The target was a TetR family transcriptional regulator from Roseibium.

Target sequence: MSPQTSKPANRKIVSICNRRGRPRINDDCELKSAIIDAALRIFVDHQYAGTTMDLVASHCGISKRTLYGYFPSKTSLFKEMIDTHRTAIIALPGNYDHLPLEEALMEICRFNQTEEEFARQNAILRVFFMETPATEELDEMITEHGGVNTHTLLTDWITDQVEKGRIETDDVSAAAKILIDMMIAVRVAMPLTCPGVPESFSNDLKYRKTLMKVIARGLSPR

Starting binder sequence: MKELRELKEEVLDAMKNKENKRLVRAHFSQVIFAYDYSGDGKYVAETDIGNIIYLLKKEGSKEAEKLAEKLEKVLEKVKEKKKEAKKEEQ

A model of the two together, with the target as the first chain:
Amino acid sequence: MSPQTSKPANRKIVSICNRRGRPRINDDCELKSAIIDAALRIFVDHQYAGTTMDLVASHCGISKRTLYGYFPSKTSLFKEMIDTHRTAIIALPGNYDHLPLEEALMEICRFNQTEEEFARQNAILRVFFMETPATEELDEMITEHGGVNTHTLLTDWITDQVEKGRIETDDVSAAAKILIDMMIAVRVAMPLTCPGVPESFSNDLKYRKTLMKVIARGLSPR
Amino acid sequence: MKELRELKEEVLDAMKNKENKRLVRAHFSQVIFAYDYSGDGKYVAETDIGNIIYLLKKEGSKEAEKLAEKLEKVLEKVKEKKKEAKKEEQ
């Protein structure tokens, strides 16, 4: 029975699988990429612990054998998903010079979203920070997988803004860390550390704007 | 959004810088996720589209610049749809 209120099967993946003809490298890459993109939604909706390879295959409309052909385990699929979605936390690199500093920070930190969009991004971050408990392998992968991490991206951007005279700070690295700590506190930690405060409080656009105004004033030249 | 899915592979093929290619892939995944999650195109990751354009322009080739121009047109269409939606709510 197809759930009448649930999301439809992933039509992109089914279309790729139904194509006839000899396999080509582009078809394999296209299917693998589509499974990775769909996997984010599945991990967000069901959490890491609640996700099985059976569930992934079912949601994607592919056989379990096909899925295992691309990803030997839930862990391998999750690792590929993390690598693919590393920009979920911060919208860098990018060009924000056309914006006042406060608005640039709102865009970079993804704080200028509707309440619904913000909640969805928070769900992504919870997958990255709360659903990968203390296996050294997964923790290491999240923080230092094969590319530039969030702190480096922010440090580079803040350095650029200092050279342009838009930011003034004694310690660029500390400023970047402050922004990261603030984002995690708002998006991930507040429901855990402030029980009884509804999630809608942290999702409120007025709160987010007020917070970023304070940050932007602290980073502005005197 | 159909245009963005069709452009993904062309854009990735145009990216020669290995790290920037990974970042473009990540931005496209955000765009696709936002669109698929909405089901009706209600949520479009405009910032991510803009960052893909930025990274394409940094690549510097004629192919990358042409793709950046295509994406700029997509971004304009997205912004126009949002303006129309706001008028209807008023």
């Amino acid at each position: 029975m197809s759930p009448q209120t649930s999301k439809p099967a992933n039509r992109k993946i089914v279309s790729i699988c139904n194509r006839r003809g000899r396999p080509r490298i582009n078809d394999d890459c296209e299917l693998k990429s589509a499974i990775i993109d769909a996997a984010l939604r599945i991990f967000v909706d069901h959490q890491y612990a609640g996700t099985t390879m059976d569930l992934v295959a079912s949601h994607c409309g592919i056989s379990k054998r096909t899925l295992y052909g691309y990803f030997p385990s839930k862990t391998s699929l999750f690792k590929e998903m993390i690598d693919t979605h590393r920009t979920a936390i911060i919208a860098l690199p990018g060009n924000y010079d056309h914006l006042p500093l406060e608005e640039a920070l709102m865009e970079i930190c993804r704080f200028n979203q509707t309440e619904e969009e913000f909640a969805r991004q928070n769900a992504i971050l919870r997958v990255f920070f709360m659903e990968t408990p203390a296996t050294e392998e997964l923790d290491e992968m999240i923080t230092e997988h094969g590319g530039v991490n969030t702190h480096t991206l922010l440090t580079d951007w803040i350095t650029d803004q200092v050279e342009k005279g838009r930011i003034e700070t004694d310690d660029v690295s500390a400023a970047a860390k402050i922004l990261i700590d603030m984002m995690i506190a708002v998006r991930v930690a507040m429901p855990l550390t402030c029980p009884g405060v509804p999630e809608s409080f942290s999702n409120d656009l007025k709160y987010r704007k007020t917070l970023m105004k304070v940050i932007a004033r602290g980073l502005s030249p005197r | 959004m159909k245009e963005l899915r069709e452009l993904k592979e062309e854009v990735l093929d145009a990216m020669k810088n290995k790290e920037n290619k990974r970042l473009v892939r990540a931005h496209f995944s955000q765009v696709i996720f936002a669109y698929d999650y909405s089901g009706d195109g209600k949520y479009v990751a405009e910032t991510d589209i803009g960052n893909i354009i930025y990274l394409l322009k940094k690549e510097g080739s004629k192919e990358a610049e042409k793709l950046a121009e295509k994406l700029e047109k997509v971004l304009e269409k997205v912004k126009e749809k949002k303006k129309e939606a706001k008028k209807e709510e008023q």

All structures and binding changes described here were computed, not measured, and reflect how favorably a prediction judged each variant's interface.

In round 1, Ala26Ser, in the binder's second helix, appeared in the model to leave it worse at binding the target. The change added a hydroxyl to a small side chain. Neither the starting design nor the variant could be placed reliably on the target, so no contact explained the decline. The starting design remained the parent.

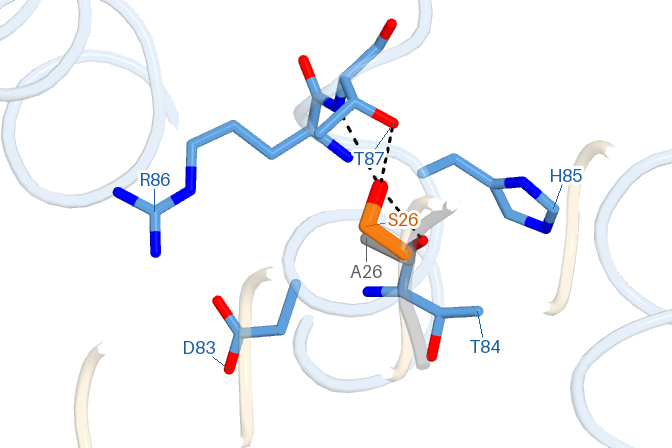
Ala26Ser is shown with target residues Asp83 to Thr87, with the old side chain in gray, the new one in orange and the target in blue, as in all close-ups. Throughout, dashed lines are the polar contacts of just the one model drawn; the text follows the consensus of the predictions, so the two can differ.

Round 2 combined Thr47Ala and Leu55Phe, both in the binder's third helix, and was predicted to give the target a looser partner. One change removed a hydroxyl and the other enlarged a hydrophobic side chain. The binding mode remained uncertain, and their effects could not be separated. Both were dropped.

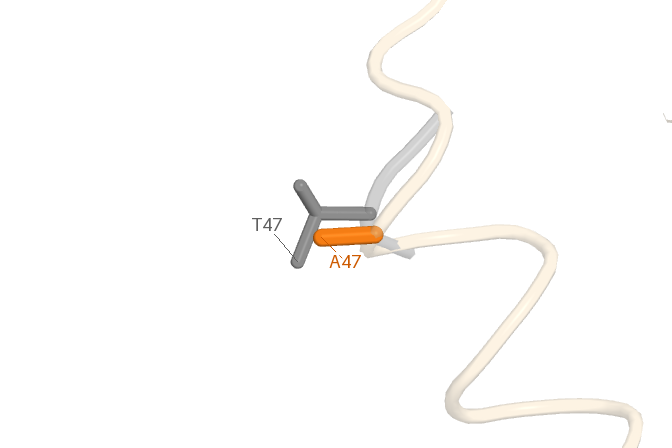
Thr47Ala is shown with the old binder laid onto the new pose and no target residue close enough to draw.

Round 3 examined Asp36Ala in the second helix, and predicted binding was diminished. Alanine suits a helix better than aspartate but gives up the negative charge. With no dependable pose for either design, the loss could not be traced to a target residue, and Asp36 stayed.

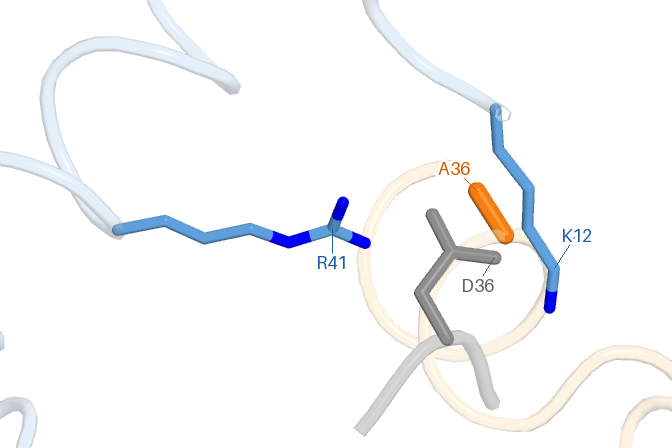
Asp36Ala is shown with target residues Lys12 and Arg41.

In round 4, Arg22Trp left the binder worse at binding in the model. It replaced a flexible, positive side chain in the second helix with a bulky aromatic one. The complex was still too poorly defined to suggest a cause, and the parent was kept.

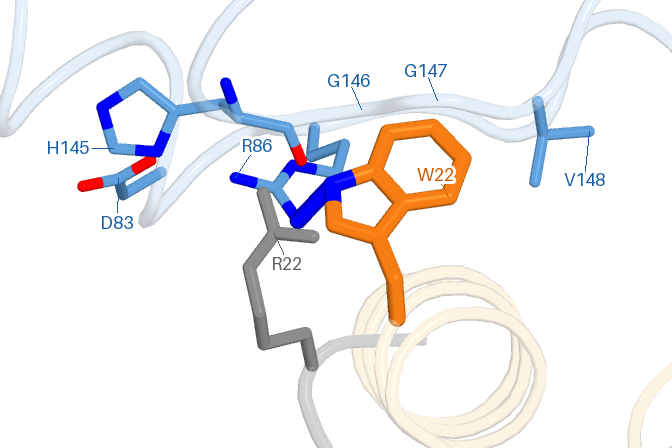
Arg22Trp is shown with target residues Asp83, Arg86 and His145 to Val148.

With Asp36Pro, in round 5, the target was expected to find the binder a looser partner. Proline lacks the backbone hydrogen that helical hydrogen bonds need, and like alanine it removed the charge. Both substitutions were thus consistent with some value in the aspartate, although there were no trustworthy contacts to confirm it. The change was discarded.

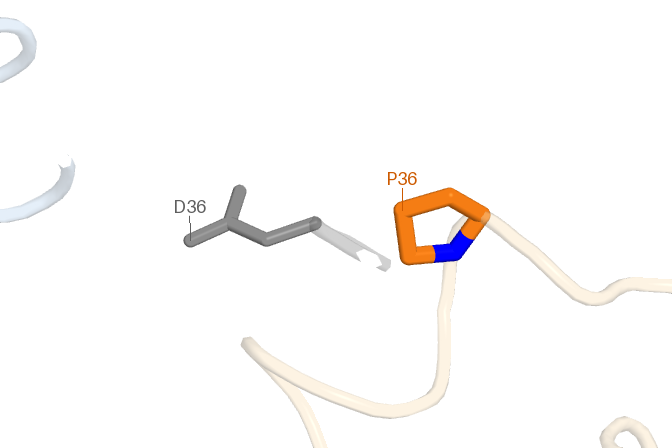
Asp36Pro is shown with the old binder superposed on the new pose and no target residue near enough to draw.

Round 6 tested Asn51Leu in the third helix, and computed binding was reduced. Leucine is close to asparagine in size, but its side chain cannot form hydrogen bonds. The placement of the binder stayed unresolved, and Asn51 was retained.

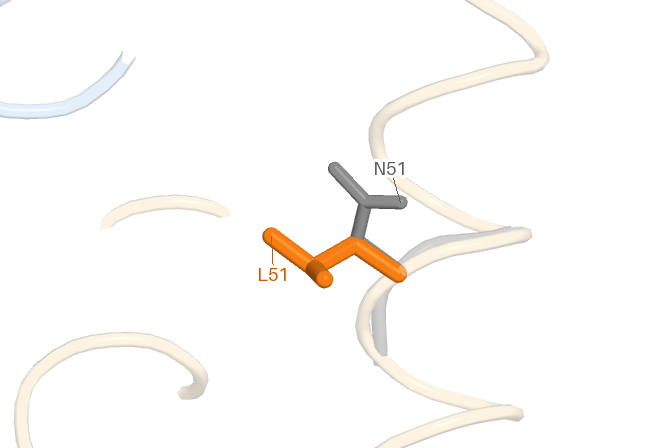
Asn51Leu is shown with the old binder overlaid on the new pose and no target residue within drawing range.

In round 7, Glu19Leu appeared to make the modelled binder worse at engaging the target. It exchanged an acid early in the second helix for a hydrophobic side chain. No credible interface emerged to account for the result, and the change was not kept.

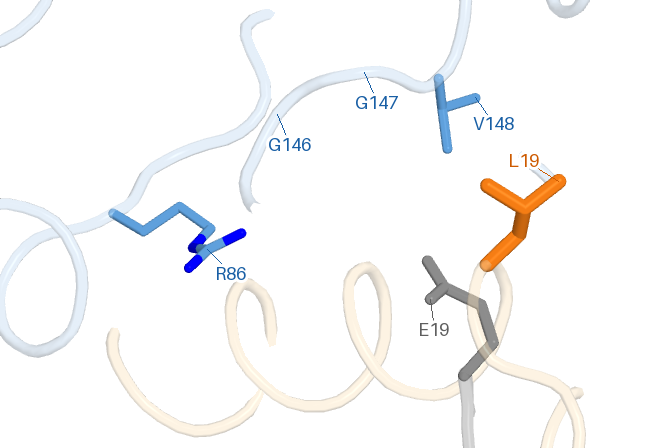
Glu19Leu is shown with target residues Arg86, Gly146, Gly147 and Val148.

Round 8 introduced Glu19Phe, which was predicted to make the binder a looser partner. An aromatic ring thus joined leucine as an unfavorable replacement for this glutamate, again without a pose firm enough to say why. The starting design was still the parent.

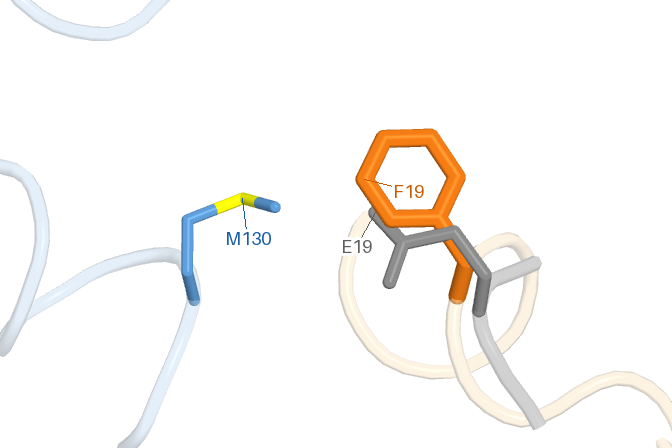
Glu19Phe is shown with target residue Met130 and the old binder laid onto the new pose.

Round 9 examined Gln30Lys, and predicted binding was weakened. The change put a positive charge in place of a neutral amide in the middle of the second helix. Contacts were uncertain before and after, and Gln30 stayed.

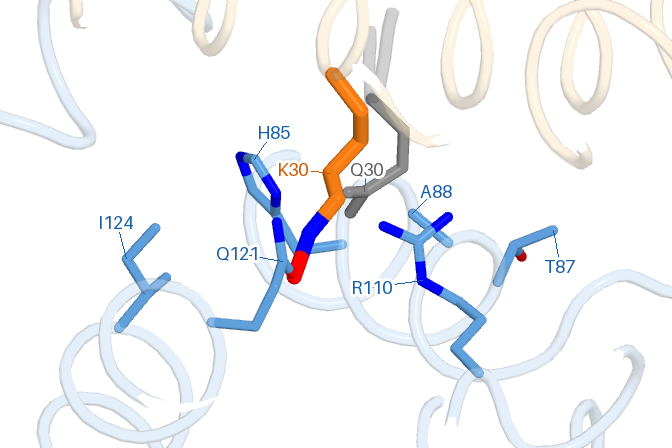
Gln30Lys is shown with target residues His85, Thr87, Ala88, Arg110, Gln121 and Ile124.

In round 10, His27Tyr, also in the second helix, left the binder better at binding in the model. The parent had lacked a reliable pose, whereas the variant settled on a defined site. Tyr27 lay against the target's Ala91 and His145 and hydrogen bonded to the backbone of Leu92 and Pro93, in a target loop. Tyrosine reaches farther than histidine, and its ring and terminal hydroxyl probably allowed it to cover nonpolar surface while satisfying exposed backbone groups. This variant became the parent.

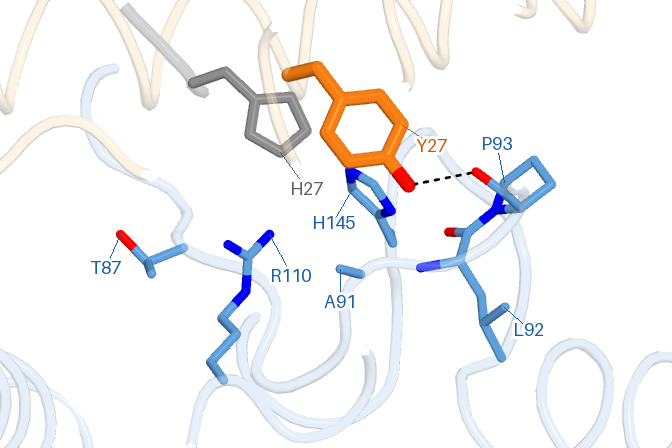
His27Tyr is shown with target residues Thr87, Ala91, Leu92, Pro93, Arg110 and His145.

With Leu23Tyr, in round 11, the target was predicted to find the binder a tighter partner. Position 23 lies one helical turn from Tyr27, on the same face. Leu23 had rested against the target's Pro93 and His145. The tyrosine kept those contacts and extended to Gly146, Val148 and Leu153, suggesting that the larger side chain covered a mostly nonpolar patch that leucine had only partly reached. The change was carried forward.

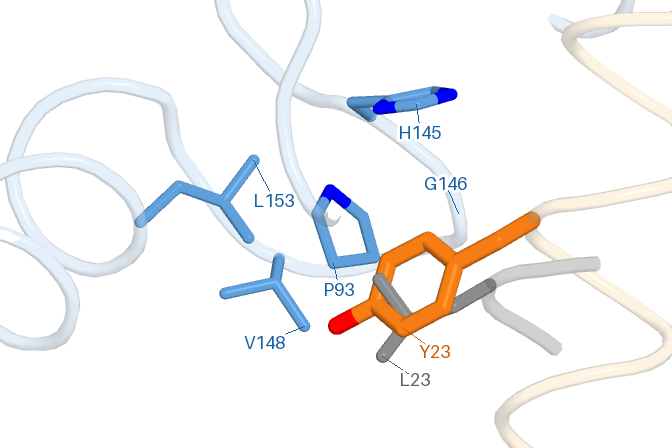
Leu23Tyr is shown with target residues Pro93, His145, Gly146, Val148 and Leu153.

Round 12 examined Arg22Tyr together with Tyr54Asn, and predicted binding was greatly diminished. In the parent, Arg22 had hydrogen bonded to the backbone of the target's Gly146, while Tyr54, in the third helix, had lain against Gly94 and Asn95 of the target loop. The variant could no longer be placed with confidence. Tyrosine lacks the reach and charge of arginine, and asparagine offers much less packing surface than tyrosine, so either change or both could have been responsible. Neither was kept.

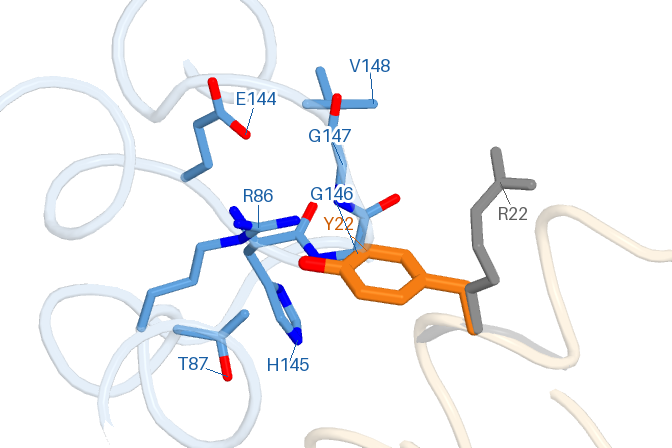
Arg22Tyr is shown with target residues Arg86, Thr87 and Glu144 to Val148, with the variant laid onto the earlier design's pose.

In round 13, Ala26Ser and Phe33Glu, both in the second helix, together appeared to leave the modelled binder better at binding. Ala26 had only grazed the target's His145. Ser26 sat against Thr87 and hydrogen bonded to it, as well as to the backbone of Thr84, Arg86 and Thr87. Phe33 had packed against the target's Leu40 and Ile124. Glu33 kept the Leu40 contact and formed salt bridges with Arg41 and Arg120, so an acid plausibly suited a site where positive charges border a hydrophobic patch.

The pose also shifted. The binder's Arg22 traded its hydrogen bond to Gly146 for a salt bridge with Asp83, Tyr27 gained contact with Thr87, and Gln30 hydrogen bonded to His85, while Tyr23 lost contact with His145 and Gly146. The gain could not be assigned to either change alone. Ala26Ser had been unfavorable by itself in round 1, so any benefit from the serine presumably depended on the other changes now present. Both changes entered the parent.

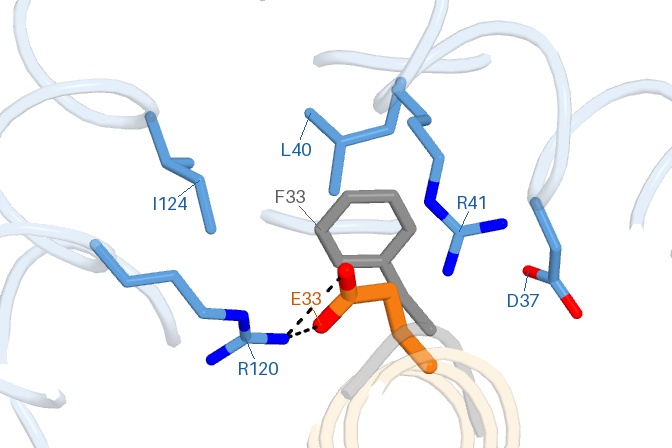
Phe33Glu is shown with target residues Asp37, Leu40, Arg41, Arg120 and Ile124.

Round 14 introduced Arg25Phe in the second helix, and the target was predicted to find the binder an essentially unchanged partner. Arg25 had made no consistent contact, whereas Phe25 rested against the target's Ser33 and Thr84. Elsewhere, the binder's Glu9 came into contact with the target's Glu30, and Tyr27 with Leu92. The added contacts brought no clear gain, perhaps because small polar residues offer a phenyl ring little hydrophobic surface. The parent was kept.

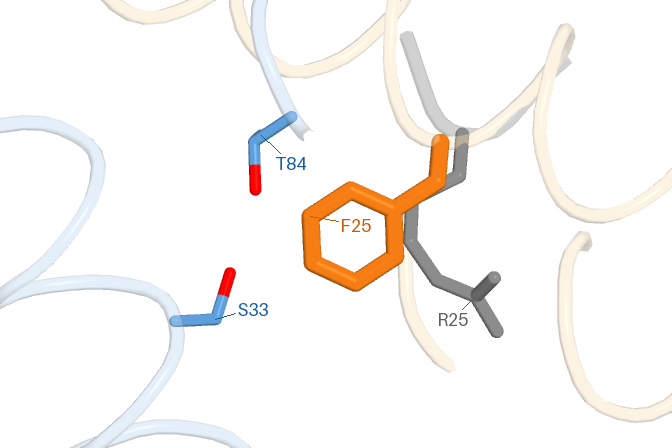
Arg25Phe is shown with target residues Ser33 and Thr84.

Round 15 examined Tyr27Pro with Glu33Phe, and computed binding was sharply reduced. Pro27 still touched the target's Thr87 but lost the contact with Ala91 and the hydrogen bonds to the backbone of Leu92 and Pro93. It may also have distorted the helix. Phe33 packed against Leu40, Arg41 and Ile124, but the salt bridges were gone. In the third helix, Asn51 gained a hydrogen bond to the backbone of Ala91, and Tyr54 took up contact with Pro93 as Leu55 lost it. Phe33 had been tolerated in rounds 10 and 11, which cast suspicion on the proline, but the changes were not tested separately. Both were dropped.

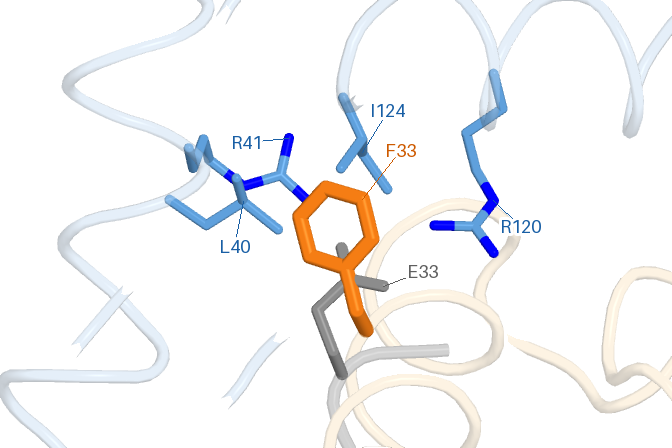
Glu33Phe is shown with target residues Leu40, Arg41, Arg120 and Ile124.

The best design was that of round 13, carrying Leu23Tyr, Ala26Ser, His27Tyr and Phe33Glu. It was predicted to bind far better than the starting design, and its interface was modelled with confidence.

Final binder sequence: MKELRELKEEVLDAMKNKENKRYVRSYFSQVIEAYDYSGDGKYVAETDIGNIIYLLKKEGSKEAEKLAEKLEKVLEKVKEKKKEAKKEEQ

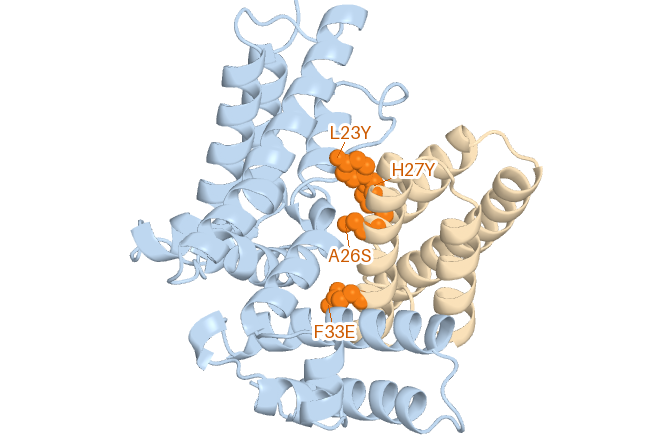
The whole final complex is shown with the target in pale blue, the binder in pale orange and the side chains that differ from the start as orange spheres.

Overall, the predictions favored a binder whose second helix met the target's Asp83 to Ala88 stretch and the loop following it. The clearest preferences, each isolated by a single change, were for tyrosine at binder positions 27 and 23. In the final model, Tyr27 combined packing on Thr87 and Ala91 with hydrogen bonds to the loop backbone, and Tyr23 covered Arg86, Pro93 and Leu153. A small hydroxyl side chain at position 26, near Thr87, and an acid at position 33, between Arg41 and Arg120, were favored as a pair once the tyrosines were in place. A neutral amide at position 30 met His85 and Ala88.

Other residues inherited from the start completed the modelled interface, although their individual contributions in this pose were not isolated. The binder's Arg5, Arg22, Asp36 and Asp48 formed salt bridges with the target's Asp37, Asp83, Lys12 and Arg110, respectively, and Tyr37 and Tyr43 lay against Arg120 and Glu117. From the third helix, Thr47 hydrogen bonded to Glu107 and Asn51 to Tyr96, while Tyr54 and Leu55 covered Pro93 to Asn95. Like charges remained close between the binder's Arg22 and the target's Arg86, and between the binder's Glu89 and the target's Glu116.

The predictions disfavored proline in the second helix and, with the largest losses, the paired changes that removed Arg22 and Tyr54 or Tyr27 and Glu33. On the weaker evidence of designs without a settled pose, they also disfavored nonpolar replacements at positions 19, 22, 36 and 51 and lysine at position 30. Added aromatic bulk at position 25 brought no clear benefit. What they favored was aromatic packing along the Pro93 loop, supported by hydrogen bonds to the target's backbone and by complementary charges around it.